The target is the Immunity MXAN-0049 protein domain-containing protein from Rhodobacterales: MSEHVWVSTAPGSVAAEFGFHWPTAQYDLPQSIEASDALMLDSEKGVPLPSDRFPSVLETKRTPTKGDPHKWKLPKKLPHYVKWICPVVSKDIADVIRQFDIGESNFYPVEMRRADEDKPYEQEFFIINVEVAKDTIVPDQSPAAQERGPKAKPYYRLRAFEDDQISVKSGVLGSPDIWVDPIVNGGEFFVSDKLHSALIATKLAEPLQFMRCSVFG

The starting design is a 92-residue minibinder: RDRLGEVLDYMEEIIDNGFPGLEEDEEEILYYMYRRFDRDLDDVEDEEDTEEKFREVRENFRDRLREALERAKSDNFKKILEKLLDILDDDR

Co-folded model of the target and the binder:
Amino acid sequence: MSEHVWVSTAPGSVAAEFGFHWPTAQYDLPQSIEASDALMLDSEKGVPLPSDRFPSVLETKRTPTKGDPHKWKLPKKLPHYVKWICPVVSKDIADVIRQFDIGESNFYPVEMRRADEDKPYEQEFFIINVEVAKDTIVPDQSPAAQERGPKAKPYYRLRAFEDDQISVKSGVLGSPDIWVDPIVNGGEFFVSDKLHSALIATKLAEPLQFMRCSVFG
Amino acid sequence: RDRLGEVLDYMEEIIDNGFPGLEEDEEEILYYMYRRFDRDLDDVEDEEDTEEKFREVRENFRDRLREALERAKSDNFKKILEKLLDILDDDR
């Protein structure tokens, strides 16, 4: 029986983008865009972060900006994955993930609000900070790994639209069952074959858009 | 858009080669903005009707630059941010 590793490509997709952000006017204390960008970068490192870096509320815009009014056609019920700078998942997904070895990863409850109706969605959601880092990808064996960034501070973007376009080191097999590779930008995260199988069996995997990785070595 | 790529190129040049008088924390802020902009552009590149989506990314990045400019403490960092806004807002 071969072991697989799976990468979630949902963070690189706009499929579940509904425009959630920190509340800008809720408490007369607008959120700094700089703080949001810093959290995005820090959360990709796979290390513990102070819980106060994570919001307890995310809200949609009250009115569409002139650039993209169609993004704020909000559903009555949110999908199990919602695009933000860190993964936002339903309680159902969180409950499955928590049954596995998550290392020091944390789940932060977050209220998802419709600012256009000034009320929360009834569903329970969690922001995941994946606090497990593994040296994972083998870039020169990964057709879908693109080196990017300044020469001084390079990183990789994953553009995997098919299985087996990202190769991973065999040393990543085993525990913990969810992790990030710190050289990957974009919020993609990896899961073990058994965690992936559990998400398939509970019919919760599709929103996470998993692609199978090849195991190298 | 060519102008969006030009913005990234200028930011890369500064991060790689430095800028006289730029403080380490200011360079770090610039790098955060670079990473976010690059991610936002790449996320929409594969979508149909990309012109509207690139416009939204451009507007969001302009807001980031304006916020950073409002908070900037050194003249050198302000000069970089103003140059980035000039590149972004060139409507020729």
């Amino acid at each position: 029986m071969s072991e697989h590793v799976w990468v979630s490509t949902a963070p690189g997709s706009v499929a579940a983008e509904f425009g959630f952000h920190w509340p800008t006017a809720q408490y007369d204390l607008p959120q700094s865009i700089e703080a949001s960008d810093a959290l995005m970068l820090d959360s990709e490192k796979g290390v513990p972060l102070p819980s106060d870096r994570f919001p307890s509320v995310l809200e949609t815009k009250r009115t569409p900006t002139k650039g993209d009014p169609h993004k704020w056609k909000l559903p009555k019920k949110l999908p199990h994955y919602v695009k933000w700078i860190c993964p936002v998942v339903s309680k159902d997904i969180a409950d499955v993930i928590r049954q596995f070895d998550i290392g020091e990863s944390n789940f932060y409850p977050v209220e998802m609000r419709r600012a256009d109706e000034d009320k929360p969605y009834e569903q329970e959601f969690f922001i995941i900070n994946v606090e497990v880092a593994k040296d994972t990808i083998v870039p020169d064996q990964s057709p879908a790994a693109q080196e990017r960034g300044p020469k001084a501070k390079p990183y990789y973007r994953l553009r995997a639209f098919e299985d087996d376009q990202i190769s991973v080191k065999s040393g990543v097999l085993g525990s913990p069952d969810i992790w990030v590779d710190p050289i990957v930008n974009g919020g993609e995260f990896f899961v073990s074959d058994k965690l992936h199988s559990a998400l398939i069996a509970t019919k919760l995997a599709e929103p996470l858009q998993f692609m199978r990785c090849s195991v190298f070595g | 858009r060519d102008r969006l790529g030009e913005v990234l190129d200028y930011m890369e040049e500064i991060i790689d080669n430095g800028f006289p008088g730029l403080e380490e924390d200011e360079e770090e802020i610039l790098y955060y903005m670079y990473r976010r902009f690059d991610r936002d552009l790449d996320d929409v590149e594969d979508e149909e009707d990309t012109e509207e989506k690139f416009r939204e990314v451009r507007e969001n990045f302009r807001d980031r630059l304006r916020e950073a400019l409002e908070r900037a403490k050194s003249d050198n960092f302000k000069k970089i941010l103003e140059k980035l806004l000039d590149i972004l807002d060139d409507d020729r």

The target site combines a helical stretch (acidic E34, D37 and E44 around hydrophobic I33, M40 and L41), a loop around P150 beside Y155, and a basic patch of R148, R157 and R159. Binder helix 2 spans these regions, while helix 1 meets the loop and helix 3 the helical stretch. All structures and outcomes here are computational predictions of the interface, not measurements.

The first candidate, R35F/R36T/D43N/D46N, scores far below the starting design. All four helix 2 positions give up salt bridges: 35 with target E44, 36 with D37, 43 with K83 and R157, and 46 with R159. Packing by binder F35 on target M40 and L41 apparently cannot replace this charge pairing.

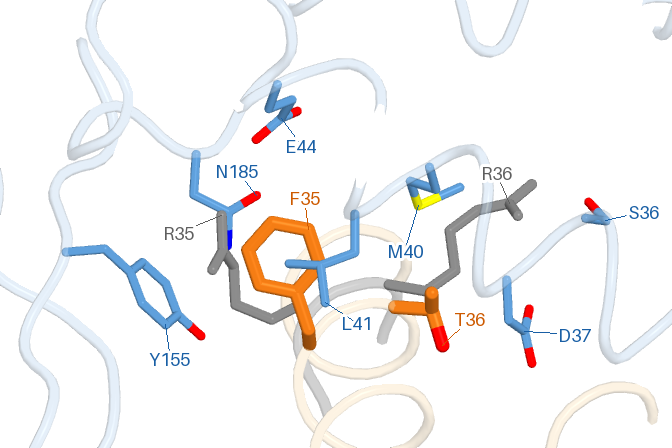
R35F/R36T is shown near target D37, M40, L41 and E44, with old side chains gray, new ones orange and target residues blue. Only one of the repeated predictions is pictured each time, with dashes for its possible hydrogen bonds; the discussion ignores those that don't recur across predictions.

D38E/D46L/E47Y/V67's starting counterpart carries glutamate at 67, and the full mutation set, D38E/D46L/E47Y/E67V, is predicted to boost binding and becomes the running best. The longer E38 keeps its bonds to target R148 and Y155 and now packs against both. Binder L46 trades a salt bridge for contact with target V14, loop residue Y47 hydrogen-bonds to target E17, and V67 shifts from target I33 to P30. The added packing may explain the gain.

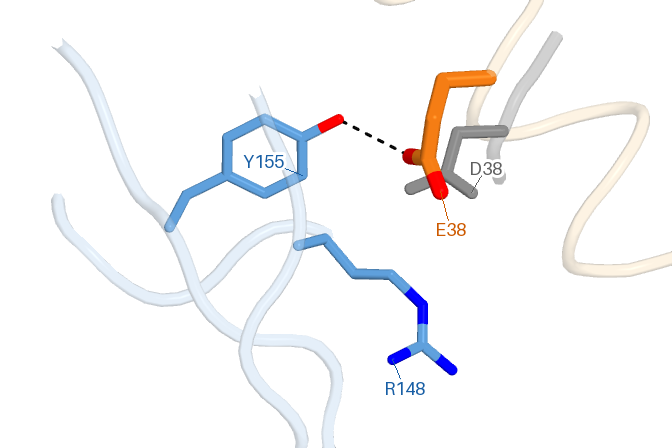
D38E lies beside target R148 and Y155.

With E12K/Y32F/R35Y/E56A, predicted affinity decreases sharply. Binder K12 and F32 retain their packing partners, and Y35 hydrogen-bonds to target E44 and N185, so these contacts do not explain the drop. Binder E38 does stop packing against target Y155, suggesting that a ring at 35 may disturb its neighbors.

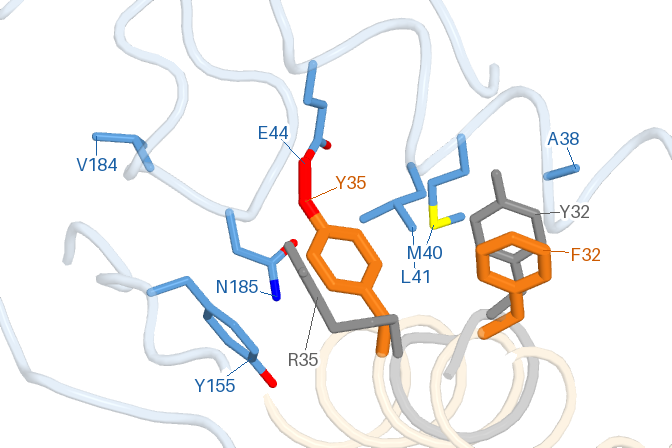
R35Y/Y32F is shown with target A38, L41, E44, Y155 and N185.

R35A/R64H is computed to be favorable and is carried forward. A35 touches only target L41, giving up Y155 and N185, while binder H64 replaces a salt bridge to target D37 with a hydrogen bond. Binder Y31 and Y32 both gain contacts, so the smaller side chains may let helix 2 settle more closely.

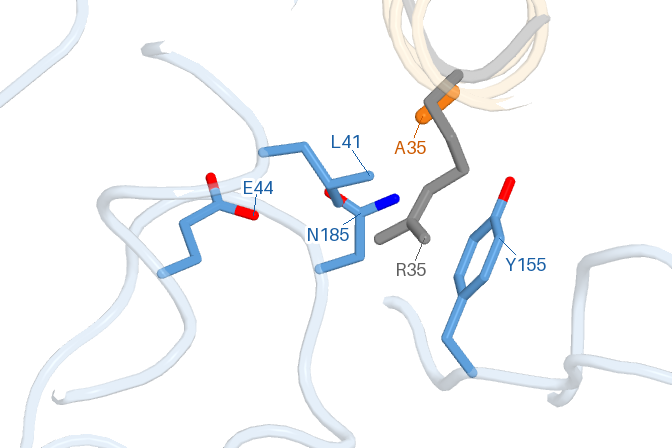
R35A faces target L41, E44, Y155 and N185.

The predicted effect of I15W/Y32R/Y34W/R71N is strongly negative. Binder Y34 rests on target G149, P150 and Y155, whereas W34 finds no stable partner, and N71 loses the salt bridge to target E34. Helix 1 also sheds contacts with the P150 loop. A new salt bridge from R32 to target D42 appears insufficient to compensate.

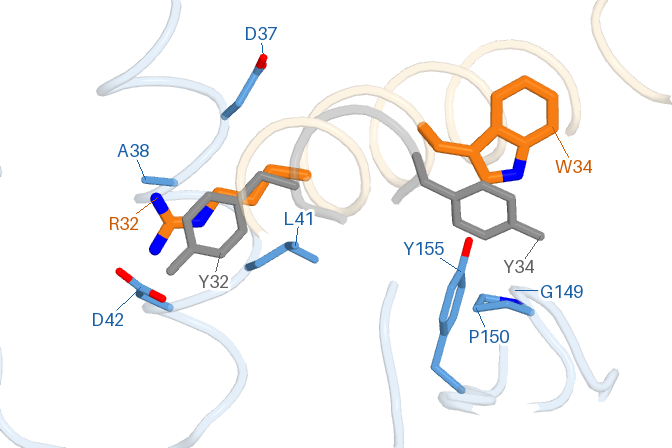
Y32R/Y34W appears with target L41, D42, P150 and Y155.

R39F/E45D/Y47L/V67W is predicted to diminish binding. F39 still lies against target M40 and G186 but cannot make arginine's salt bridge to E44 or hydrogen bond to N185. Binder L47 leaves target V14 and E17 for P69. Losing polar anchors at both positions is a plausible cause.

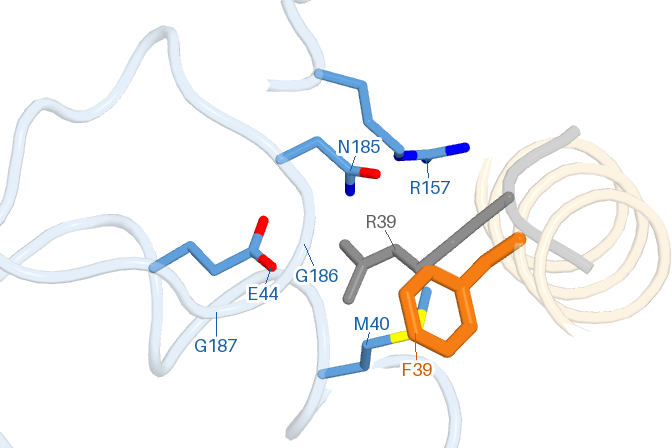
R39F sits among target M40, E44, N185 and G186.

Y34R/R36N/H64K/A68D scores far below the running best. R34 only grazes the surface that tyrosine covers, and N36 loses the bonds to target S36 and D37. Binder K64 pairs with target D37, but Y31 and Y32 lose packing on the target helix, suggesting a poorer fit for helix 2.

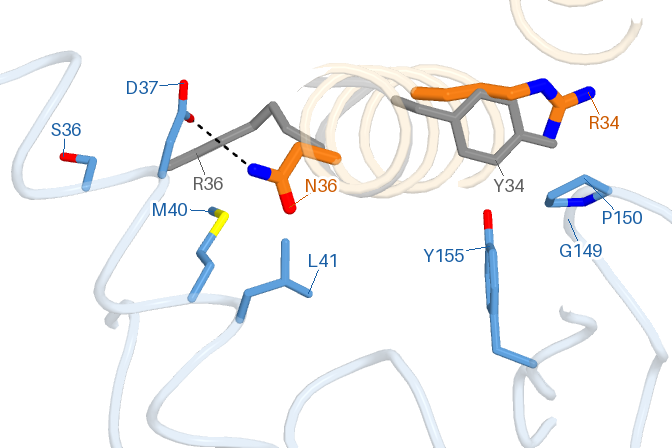
R36N/Y34R is drawn with target S36, D37, M40, P150 and Y155.

E12I/A35W/R36Y/Y47N is computed to be highly unfavorable. No reliable binding arrangement emerges, so the new contacts are unknown. Tryptophan may crowd the space beside target L41, and tyrosine cannot reproduce the salt bridge from binder R36 to target D37.

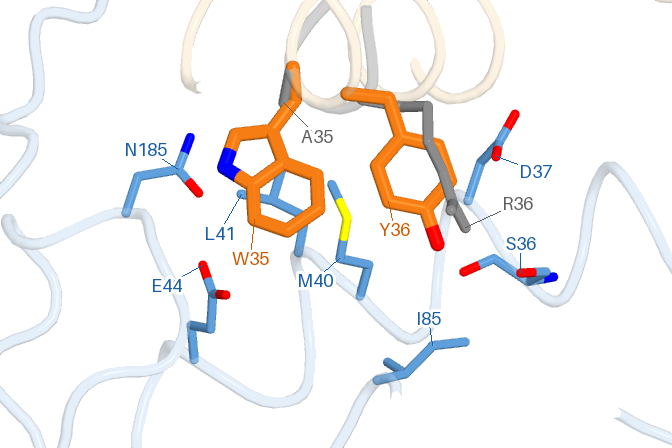
A35W/R36Y is overlaid on the earlier design's pose near target D37, M40, L41 and I85.

Predicted affinity increases with N17G/E23L/D43N/F77Y, the new running best. Only position 43 contacts the target, exchanging salt bridges to R157 and R159 for a hydrogen bond to R159, while binder E38 picks up target R157. The benefit could come from this rearrangement or from effects of the other mutations on the binder's fold.

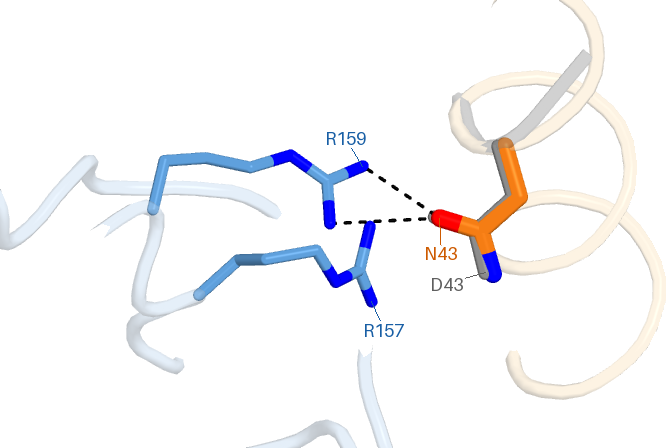
D43N lies next to target R157 and R159.

Y31D/Y47W/E52D/K53S is predicted to diminish binding greatly. Binder Y31 spans target L41, P150 and K153, whereas D31 reaches only K153, albeit with a salt bridge. W47 keeps target V14 but loses the hydrogen bond to E17. Either tyrosine may supply something that its replacement lacks.

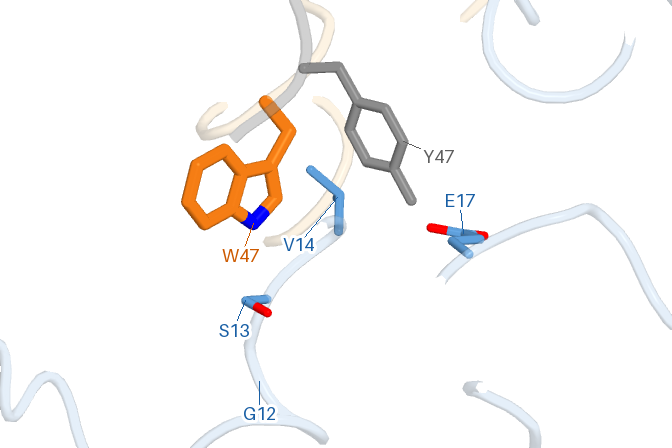
Y47W is shown beside target S13, V14 and E17.

L30F/Y32N scores about level with the running best and is not kept. Position 30 makes no lasting target contact in either form. The smaller N32 retains target D37 and L41 while losing A38 and D42, which suggests that the ring at 32 is dispensable here.

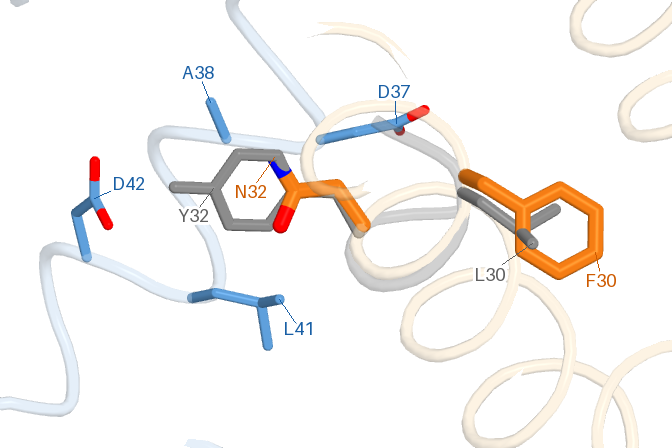
Y32N/L30F appears with target D37, A38, L41 and D42.

For I15T/F19N/R39E/E52I, the predicted effect is large and negative. Reversing the charge at 39 removes the bonds to target E44 and N185 and the packing on M40. The binder shifts, and its T15 and D16 lose much of their hold on the P150 loop, so two separate anchors appear to suffer.

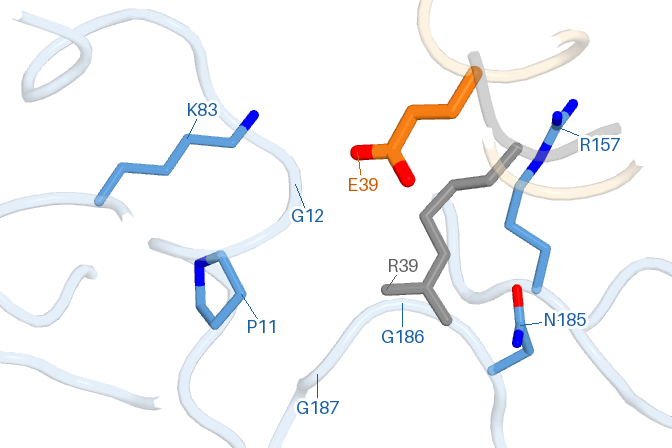
R39E is drawn near target K83, R157, N185 and G186.

E56R/D75P is computed to be unfavorable. Neither original residue engages the target steadily, and R56 merely brushes target T65 and W72. Binder L46 loses target V14, and Y47 its hydrogen bond to target E17. Proline might also strain helix 4, but the cause is unclear.

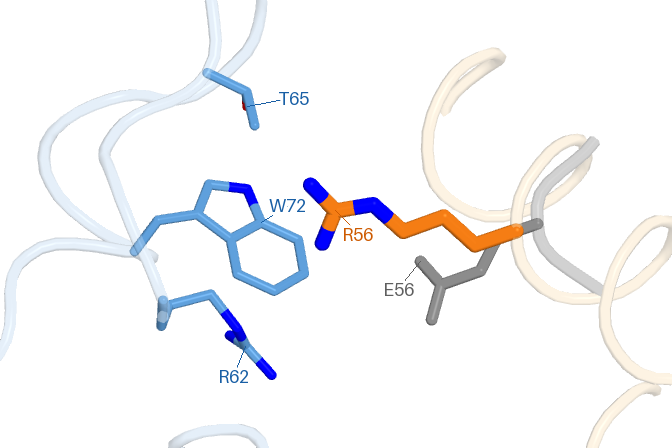
E56R is shown with target R62, T65 and W72.

A35S/L46F/Y47W/H64Y scores below the running best. F46 and W47 reach target F161, but the bond to target E17 disappears, while S35 and Y64 keep their predecessors' partners. Binder Y31, Y32 and R36 each lose an interaction, so added bulk at one end of helix 2 may compromise the other.

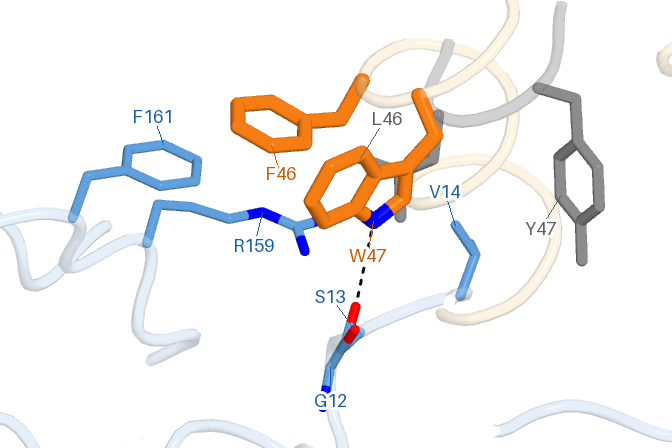
Y47W/L46F appears near target V14, R159 and F161, with the old binder overlaid on the new pose.

Predicted affinity decreases steeply with I15L/R36L/D42E/N43D. Binder E42 keeps its salt bridges to the basic patch, and D43 regains its own. L36, however, holds only target M40, losing S36 and D37. That loss is a plausible explanation, although it is not tested alone.

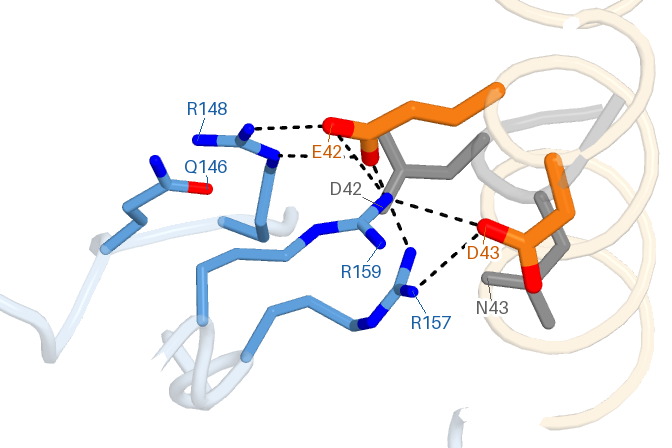
D42E/N43D faces target R148, R157 and R159.

E56R/F61M has a negative predicted effect. R56 forms a salt bridge with target D68 but also approaches the like-charged K61. Binder position 61 stays off the interface, where methionine could alter internal packing, and binder E38 no longer packs against target R148.

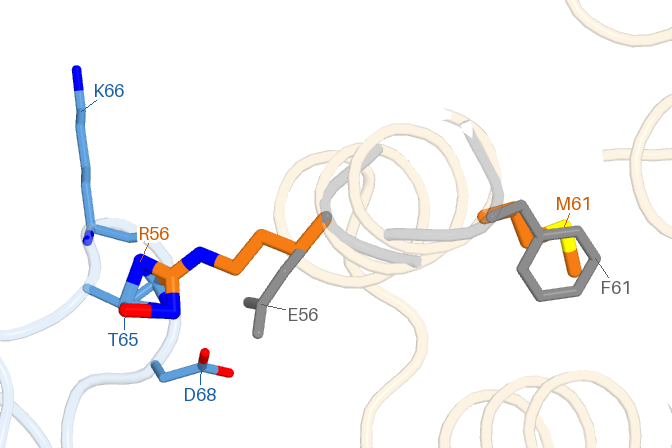
E56R/F61M is drawn with target T65, K66 and D68.

I29V/E56R is predicted to diminish binding. V29 loses a marginal contact with target E34, and R56 only skims target T65. Binder N43 and Y47 lose their hydrogen bonds to target R159 and E17. Every candidate containing E56R scores lower, which implicates that mutation without isolating it.

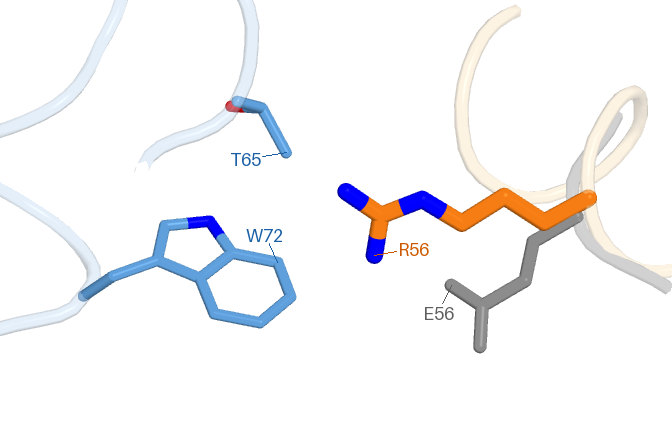
E56R appears alongside target T65 and W72.

E12R/Y32F/E38M/E52D is computed to be strongly unfavorable. Uncharged M38 loses the salt bridges to target R148 and R157 and the hydrogen bond to Y155. F32 loses its bond to target D42, but asparagine tolerates that same loss, making position 38 the likelier contributor of the two.

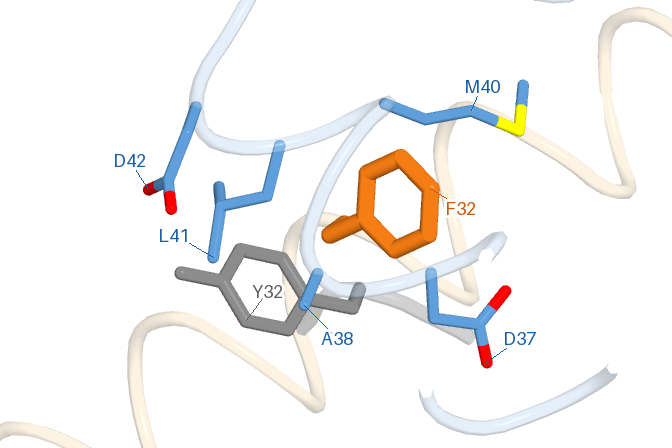
Y32F is shown against target D37, A38, M40, L41 and D42.

The best design overall carries N17G/E23L/R35A/D38E/D43N/D46L/E47Y/R64H/E67V/F77Y and scores far above the start, with a confidently predicted interface: RDRLGEVLDYMEEIIDGGFPGLLEDEEEILYYMYARFERDLDNVELYEDTEEKFREVRENFRDHLRVALERAKSDNYKKILEKLLDILDDDR

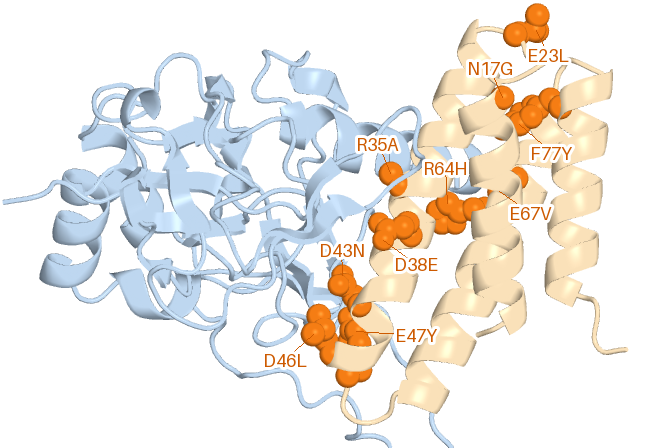
The final complex shows the target in pale blue, the binder in pale orange and side chains changed from the start as orange spheres.

The predictions favor a binder whose helix 2 matches both charged regions of the target: arginines at 36 and 39 for target D37 and E44, and acids at 38 and 42 for the basic patch, with neutral asparagine accepted at 43. They favor tyrosines at 31 and 34 around target P150, supported by binder I15 and D16, a small alanine at 35 against target L41, and tyrosine at 47 for target V14 and E17. On helix 3, H64 and R71 provide polar partners for target D37 and E34, while binder position 32 appears more permissive. The changes to avoid are aromatic bulk at 35, loss of charge pairing at 36, 38 or 39, replacement of the tyrosines at 31, 34 or 47, and arginine at 56. Because every candidate combines mutations, each of these preferences is an inference.